# Antibody Fv design against a Streptomyces STAS domain protein

The target was a STAS domain-containing protein from an unclassified Streptomyces, and the binder was an antibody Fv. All structures and outcomes described here were predicted by computation, and none is an experimental result.

Target sequence: MATSGFLRQALEIGADGSTGRLVLDFSGVIFMDSSGISVLAAARRDAASAGGWIRMASLRAPARRVVEIVGLDTVIPCYPTLSRALLS

Starting design: VH: EVQLVESGGGLVQPGGSLRLSCAASGYTTDFFQGNWVRQAPGKGLEWVGWINAKKKEATYAADFKRRFTFSLDTSKSTAYLQMNSLRAEDTAVYYCAKFTAEENFDTISKLVWGQGTLVTVSS VL: DIQLTQSPSSLSASVGDRVTITCSASQDINYFLNWYQQKPGKAPKVLIYFADTLNSGVPSRFSGSGSGTDFTLTISSLQPEDFATYYCQQIGEYPETFGQGTKVEIK

Folding the sequences together gives this model.
């Protein structure tokens, strides 16, 4: 089953040109399946390999429930708003 | 592949206590969260609760939250179900179940159940 | 709590038949419904999760459909090994709940 709805934006965060620090805005995501979970898991691993991190913002039902059920929120921090993900 | 193995079941008297284990293999402890479900002999399936080991959060079905406690040992990739003040109606096979998610694999999201462990509460 | 009602409670069918089992939820659960197969003395086997996603290793004769409150499990061509009890489960809200089961008997 394919993922429907898409990440509204991905914001790279780095003060000195560092890479691998991303904030992902999920406000436009309305559906998430196993493919979407795989992509996010890979993105976390890539960020960690670069010495960085990723954060998810603005997860909405039902995608938020999927993330909780599979436990992806145990390895990728989740924030209720983009602003909070950027300030943390 | 991810496997779940329950253990710790056995015979216990009413009012007694028992601790069940759910050992997970084939994945990292970072993804450990899951469900406990039980089935009394000849009956249907009943959800006991859910644990998120990393966030240290647990949710219990109402009938269990005063007598049952979930815990986790991340170093062993093992979740525990502590059952206290057991009653005859707690006699059941207890299962753990979880979704798996592994980085970089195209078959990473599947729902896995263990084989179950039998708890018998009888005088 | 969300109540799940399966229909029928039991059925008899022949090898090769198309079998349809329904699960109705007392409120909207989006696509957060799983289907299970259980044989006597065995752990439940996951067939379908998230309403229509086939679990790894499950034969393609099994399919799921529906969203919201009405869900269907279909076995396109019943096989002798499909004799079992089938359960639906909602995982959209706590407490999670199961349907009462549907027993499929082979004639």
């Amino acid at each position: 089953m394919a993922t429907s709805g898409f990440l509204r934006q991905a914001l790279e965060i780095g003060a000195d040109g560092s890479t691998g620090r991303l904030v992902l805005d999920f406000s436009g995501v309305i559906f998430m399946d196993s493919s979407g979970i795989s992509v996010l898991a890979a993105a976390r691993r890539d960020a960690a390999s670069a010495g960085g991190w990723i954060r998810m913002a603005s997860l909405r039902a039902p995608a938020r429930r999927v993330v909780e059920i599979v436990g992806l929120d145990t390895v990728i921090p989740c924030y209720p708003t983009l602003s909070r993900a950027l300030l943390s | 592949e991810v496997q779940l193995v329950e253990s710790g079941g056995g015979l216990v008297q009413p009012g007694g206590s028992l601790r069940l284990s759910c050992a997970a293999s084939g994945y990292t402890t970072d993804f450990f969260q899951g469900n406990w479900v039980r089935q009394a002999p000849g009956k249907g399936l009943e959800w006991v609760g859910w644990i998120n080991a990393k966030k240290k959060e647990a949710t219990y079905a109402a009938d269990f939250k005063r007598r049952f406690t979930f815990s986790l040992d991340t170093s062993k990739s093992t979740a525990y179900l502590q059952m206290n003040s057991l009653r005859a109606e707690d006699t059941a096979v207890y299962y753990c179940a979880k979704f798996t998610a592994e980085e970089n694999f195209d078959t990473i999201s599947k729902l896995v159940w263990g084989q179950g462990t039998l708890v018998t509460v009888s005088s | 709590d969300i109540q799940l009602t399966q229909s029928p409670s039991s059925l008899s069918a022949s090898v090769g038949d198309r079998v349809t089992i329904t699960c109705s939820a007392s409120q909207d659960i989006n696509y957060f419904l799983n289907w299970y197969q259980q044989k006597p003395g065995k752990a439940p086997k996951v067939l379908i999760y998230f309403a229509d996603t086939l679990n790894s290793g499950v034969p393609s004769r099994f399919s799921g459909s529906g969203s919201g409150t009405d869900f269907t499990l279909t076995i396109s061509s019943l096989q002798p090994e499909d004799f079992a009890t089938y359960y639906c489960q909602q995982i959209g809200e706590y407490p999670e709940t199961f349907g009462q089961g549907t027993k499929v008997e082979i004639k």

Residues are numbered sequentially along each chain, not by an antibody numbering scheme.

The starting design sat across a mostly helical face of the target. Light-chain Phe32 and Phe50 and heavy-chain Phe99 gathered around a nonpolar patch formed by target Val66, Ile69 and Val70. Light-chain CDR-L3 held target Arg65 through hydrogen bonds and a salt bridge, while heavy-chain CDR-H3 reached target Ile37, Ser38 and Arg44. Each variant was compared with the template, meaning the best design up to that point.

## The heavy chain along target Ile69 to Val75

The first variant combined heavy-chain F31Y and F99A, and it underperformed the starting design in silico. Phe31 had rested on target Val75, and Phe99 on target Ile69 and Val70. The variant could not be placed reliably, so its contacts are unknown. Trimming Phe99 to alanine plausibly uncovered the nonpolar patch, but the added hydroxyl at position 31 may also have contributed.

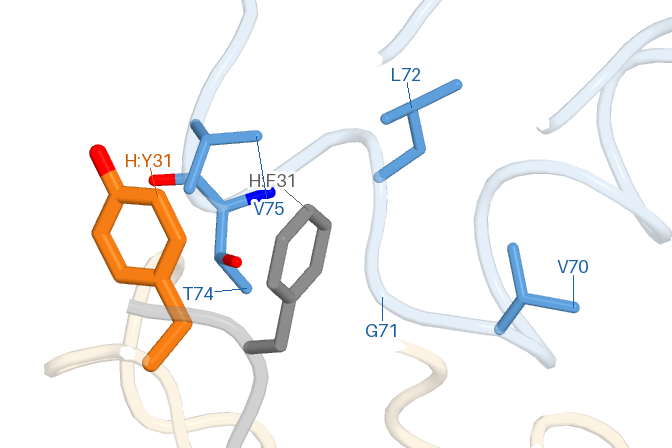
Heavy-chain F31Y laid onto the earlier pose near target Val70, Leu72 and Val75, with the old side chain gray, the new one orange and target residues blue. Only one of the repeated predictions is pictured each time, with dashes for its possible hydrogen bonds; the text counts only contacts that most of the models share.

Heavy-chain Q33W with light-chain D52M ranked about level with the template. Gln33 had hydrogen-bonded to the backbone of target Ile69 and touched target Gly71. Tryptophan lay against both residues without that bond, perhaps trading a polar contact for a comparable amount of buried surface. Light-chain position 52 had no consistent contact as either residue. Neither substitution was kept.

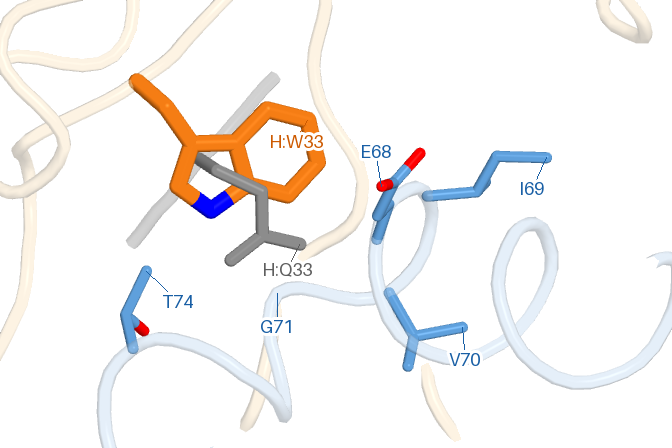
Heavy-chain Q33W beside target Ile69, Val70 and Gly71.

## CDR-H3 near target Ala41 and Arg44

Heavy-chain A101I and E103F together outperformed the template in silico. Ala101 had made no lasting contact, whereas isoleucine reached target Val70 and Leu72. Phe103 gave up the glutamate's salt bridge with target Arg44 and settled against target Ala41, Arg44 and Val75. Covering nonpolar surface appeared to be worth more than an exposed charge pair, although the two substitutions were not tested separately. Both were carried forward.

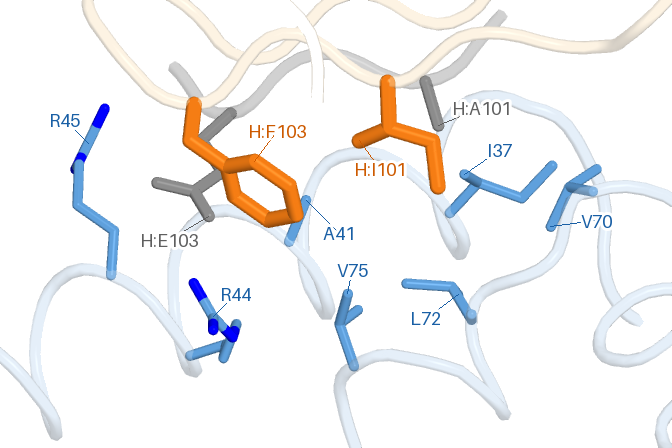
Heavy-chain A101I and E103F among target Ala41, Arg44, Val70, Leu72 and Val75.

Pairing heavy-chain F103W with light-chain T53S left the ranking essentially unchanged. Tryptophan kept the phenylalanine's partners, added target Leu72 and made a backbone hydrogen bond to target Arg45. Light-chain position 53 only grazed target Ser34, before and after. The extra contacts brought no evident benefit, and the template was retained.

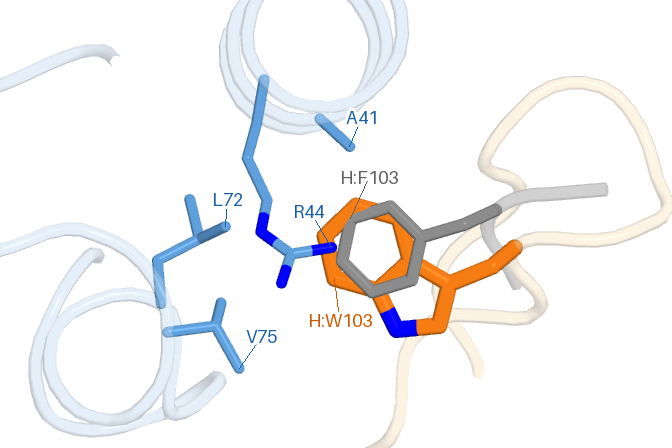
Heavy-chain F103W with target Ala41, Arg44, Leu72 and Val75.

## The light chain around target Arg65 and Val66

A variant carrying light-chain Y31W and Y94L ranked lower. Tyr31 had touched target Phe31, Pro62 and Val66 and hydrogen-bonded to the backbone of target Met32. Tryptophan spread toward target Asp33 and Ser34 but lost that bond and the Pro62 contact. Leu94 only brushed target Arg65, which Tyr94 had both leaned on and hydrogen-bonded to. Each substitution removed a bonding hydroxyl, so either could account for the decline.

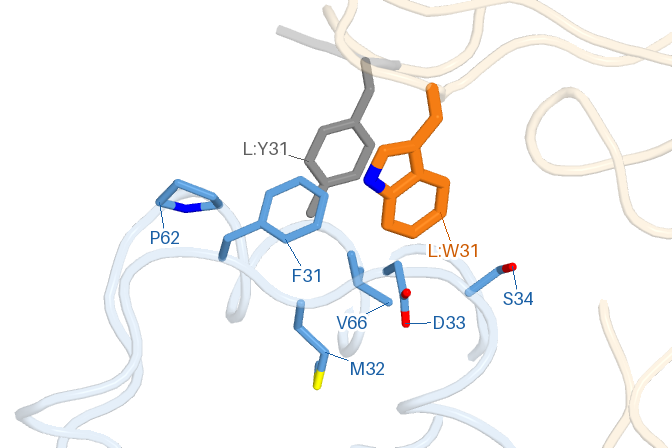
Light-chain Y31W near target Phe31, Met32, Ser34, Pro62 and Val66.

On its own, light-chain F50L underperformed in silico. Phe50 had covered target Val66, Ile69 and Val70, while leucine made only a glancing contact with target Ile37. Since both side chains are nonpolar, the position probably depended on the reach and flat face of the ring.

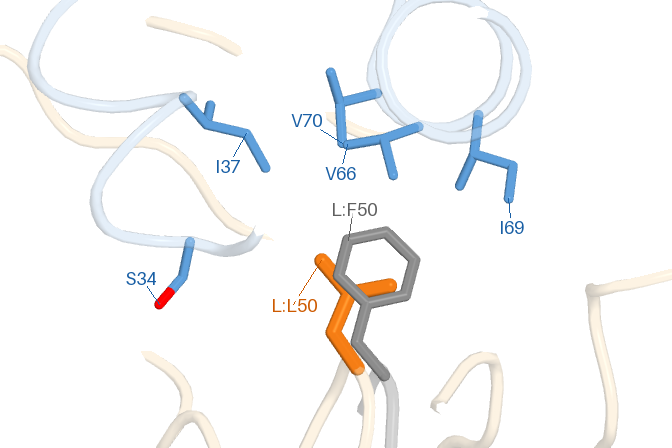
Light-chain F50L with target Ile37, Val66, Ile69 and Val70.

## CDR-H1 and the target loop at Gly71

Heavy-chain T29F plus F31M ranked higher than the template. Thr29 had skimmed target Val75, and Phe31 no longer had a stable partner in this template. The new Phe29 lay against target Ala41, Arg44 and Val75, and Met31 ran along target Val70, Gly71 and Leu72. Heavy-chain Phe32 also gained a backbone hydrogen bond to target Thr74.

CDR-H1 seemed to take over part of the surface from CDR-H3, as heavy-chain Ile101 left target Val70 and Leu72 and heavy-chain Phe103 left target Arg44. An aromatic ring and a flexible methionine may together have fitted this nonpolar area more closely. The pair entered the template.

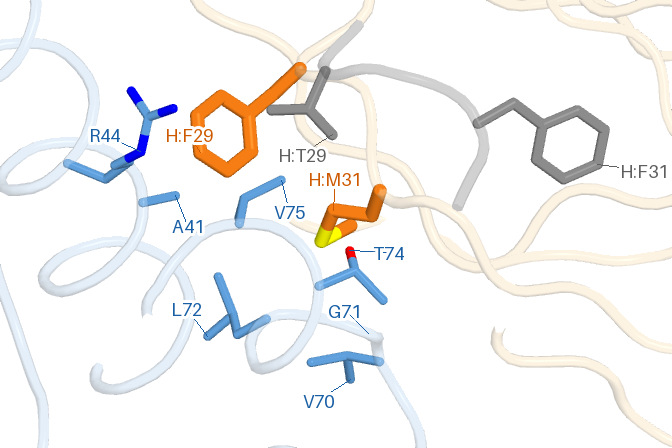
Heavy-chain T29F and F31M, with the old binder laid onto the new pose, near target Ala41, Arg44, Val70, Gly71, Leu72 and Val75.

With heavy-chain Q33M and light-chain F50V, the design ranked far lower. Gln33 had by then been hydrogen-bonding to the backbone of target Val70, and Phe50 had spanned target Ile37, Val66, Ile69 and Val70. No dependable pose emerged. The earlier leucine result made the loss of the Phe50 ring a likely cause, though methionine's inability to replace the glutamine bond may have added to it.

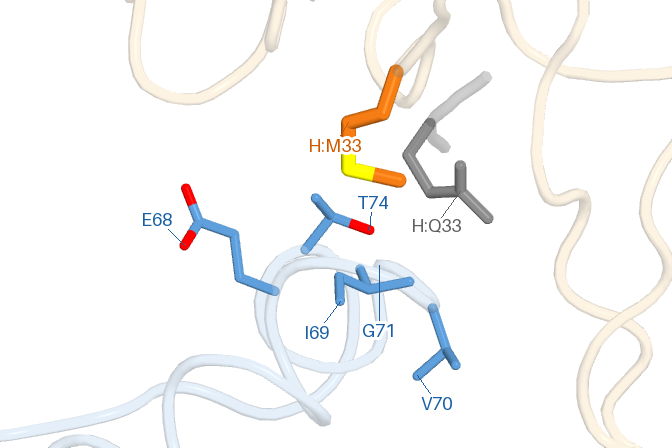
Heavy-chain Q33M near target Ile69, Val70 and Gly71.

## The light chain at target Ile69 and the CDR-H3 edge

The single substitution light-chain I91D underperformed by a wide margin in silico. Ile91 had rested on target Ile69 while its backbone hydrogen-bonded to target Arg65. The variant's placement was too uncertain to read contacts from. Despite the nearby arginine, aspartate presumably put a charge where a nonpolar surface needed covering.

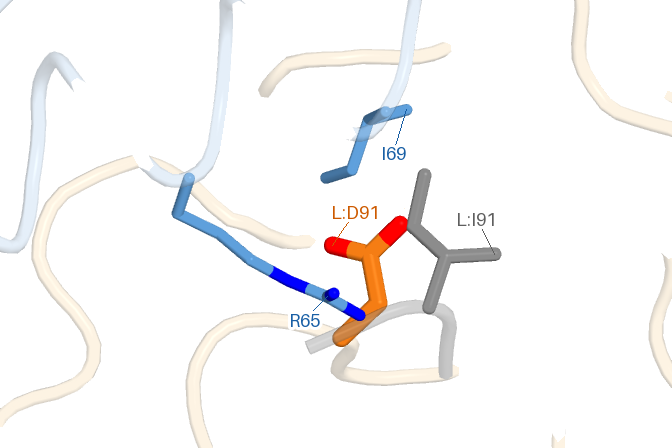
Light-chain I91D beside target Arg65 and Ile69.

Heavy-chain F103P with light-chain F32H also ranked far lower. Phe103 had touched target Ala41, Ala42 and Arg45, and Phe32 had fitted among target Pro62, Arg65, Val66 and Ile69. Again the model settled on no credible arrangement. Histidine is smaller and more polar than the ring it replaced, and proline could have distorted CDR-H3, but their effects could not be separated.

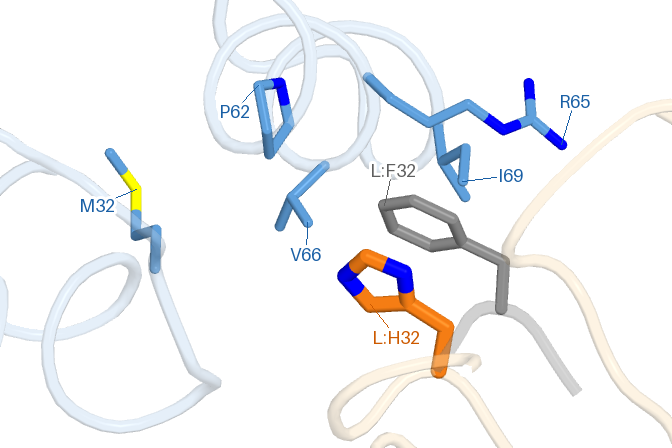
Light-chain F32H among target Pro62, Arg65, Val66 and Ile69.

Combining heavy-chain S109V with light-chain F32R produced a large drop in rank. Valine made contact with target Ile37, which serine had only skimmed. Arg32 hydrogen-bonded to the backbone of target Pro62, but it lost the ring's nonpolar contacts and brought a positive charge close to target Arg65. The pose shifted, and heavy-chain Phe29 came off target Ala41 and Arg44. Repulsion and lost packing at position 32 were the likelier explanation, although valine was not tested alone.

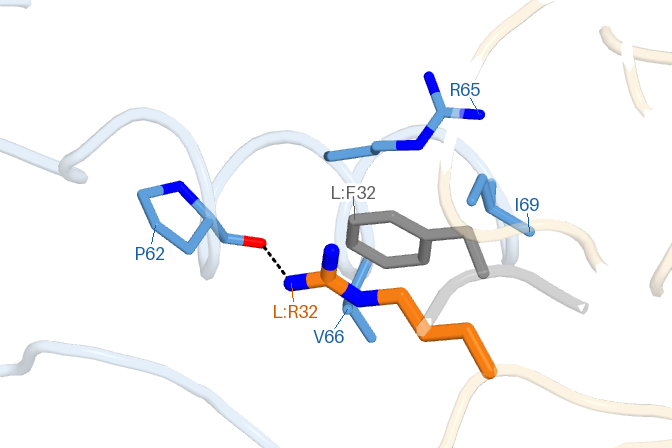
Light-chain F32R with target Pro62, Arg65, Val66 and Ile69.

## CDR-H3 against target Ser34, Ile37 and Ser38

Heavy-chain T107H ranked lower than the template. Thr107 had sat against target Ser38 and made a backbone hydrogen bond to it, whereas histidine hardly reached that residue. Heavy-chain Phe29 and Met31 lost contacts as well, which suggested that the bulkier side chain changed how the heavy chain was seated.

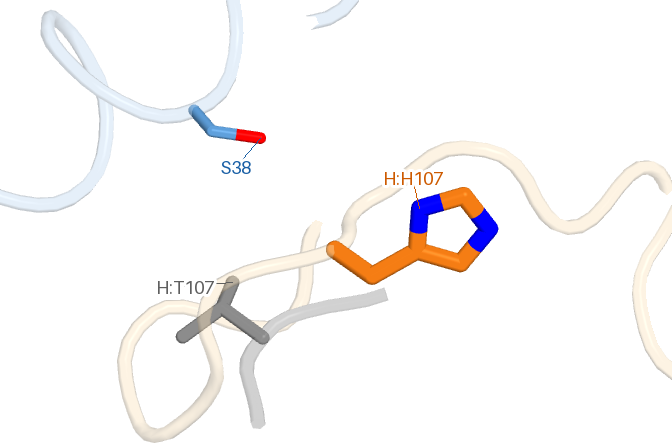
Heavy-chain T107H beside target Ser38, with the old binder laid onto the new pose.

Heavy-chain S109L, made alone, outperformed the template in silico. Serine had been at the limit of contact with target Ser34, Ile37 and Ser38. Leucine lay firmly against target Ser34, Ile37 and Val70, apparently filling a space between the two helices. Light-chain Phe50 lost its contact with target Ile37, and light-chain Tyr94 no longer leaned on target Arg65. Leu109 was carried forward.

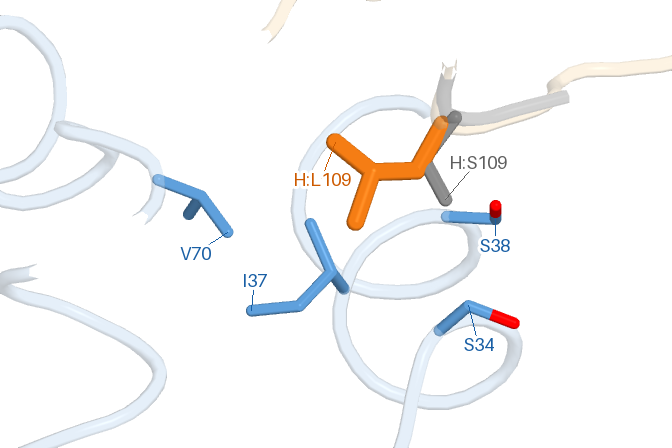
Heavy-chain S109L with target Ser34, Ile37, Ser38 and Val70.

Enlarging that residue with heavy-chain L109F lowered the rank. Phenylalanine touched the same target residues as leucine, but heavy-chain Thr107 lost its bond to target Ser38 and light-chain Phe50 lost target Ile69. The ring probably crowded its neighbors in a space better suited to leucine.

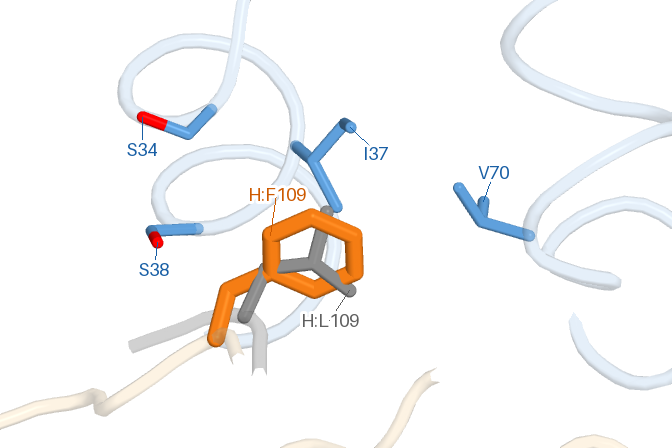
Heavy-chain L109F with target Ser34, Ile37, Ser38 and Val70.

## Target Ala41 and Arg65

Heavy-chain F103S with light-chain E93S performed on a par with the template. Phe103 had touched target Ala41 and Arg45, and Glu93 had grazed target Arg65. Neither serine made a consistent contact. The ring at position 103 thus appeared dispensable by this stage, possibly because heavy-chain Phe29 covered much of its original site. The template stayed as it was.

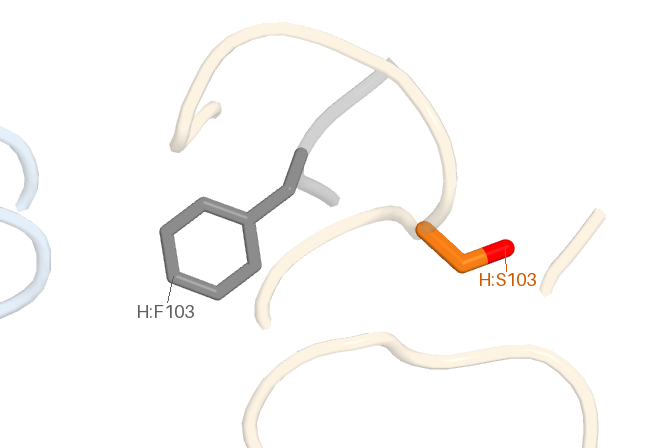
Heavy-chain F103S, with the old binder laid onto the new pose and no target residue near enough to be drawn.

Heavy-chain F29N together with light-chain G92V ranked far lower. Phe29 had covered target Ala41, Arg44, Leu72 and Val75, and asparagine held none of them. Heavy-chain Met31 also lost target Val70, Gly71 and Leu72. Val92 preserved the glycine's backbone hydrogen bond to target Arg65, so the contacts pointed toward the release of CDR-H1, without excluding a cost from valine.

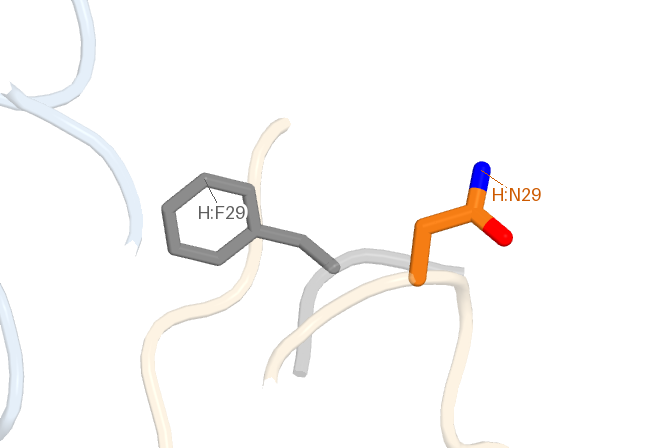
Heavy-chain F29N, with the old binder laid onto the new pose and no target residue near enough to be drawn.

## The resulting design

The best design overall carried heavy-chain T29F, F31M, A101I, E103F and S109L, with the light chain unchanged. It ranked far higher than the starting design, and its interface was predicted with confidence.

Final design: VH: EVQLVESGGGLVQPGGSLRLSCAASGYTFDMFQGNWVRQAPGKGLEWVGWINAKKKEATYAADFKRRFTFSLDTSKSTAYLQMNSLRAEDTAVYYCAKFTIEFNFDTILKLVWGQGTLVTVSS VL: DIQLTQSPSSLSASVGDRVTITCSASQDINYFLNWYQQKPGKAPKVLIYFADTLNSGVPSRFSGSGSGTDFTLTISSLQPEDFATYYCQQIGEYPETFGQGTKVEIK

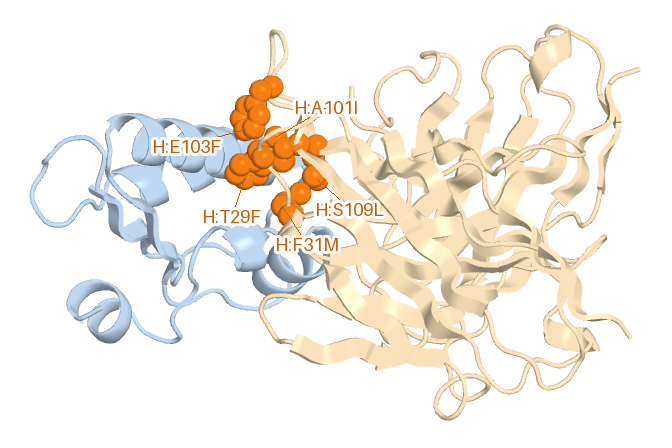
The final complex, with the target pale blue, the binder pale orange and side chains that differ from the start shown as orange spheres.

## What the predictions favor

The predictions favored broad nonpolar coverage of target Val66, Ile69 and Val70. Phenylalanine at light-chain position 50 and isoleucine at light-chain position 91 had the most direct support, while paired substitutions pointed to phenylalanine at light-chain position 32 and heavy-chain position 99. Heavy-chain position 109, facing target Ile37 and Val70, did better with leucine than with serine or phenylalanine.

A second area, around target Ala41, Leu72 and Val75, favored heavy-chain Phe29 together with Met31. Heavy-chain Ile101 ended up against target Ala41, and heavy-chain position 103 tolerated tryptophan in one template and serine in a later one. The modelled hydrogen bonds worth preserving were those from heavy-chain Thr107 to target Ser38, light-chain Tyr31 to target Met32, and the CDR-L3 backbone to target Arg65.

The predictions argued against shrinking the central aromatic residues, placing a charge against target Ile69, bringing a positive side chain close to target Arg65, or adding too much bulk at heavy-chain positions 107 and 109.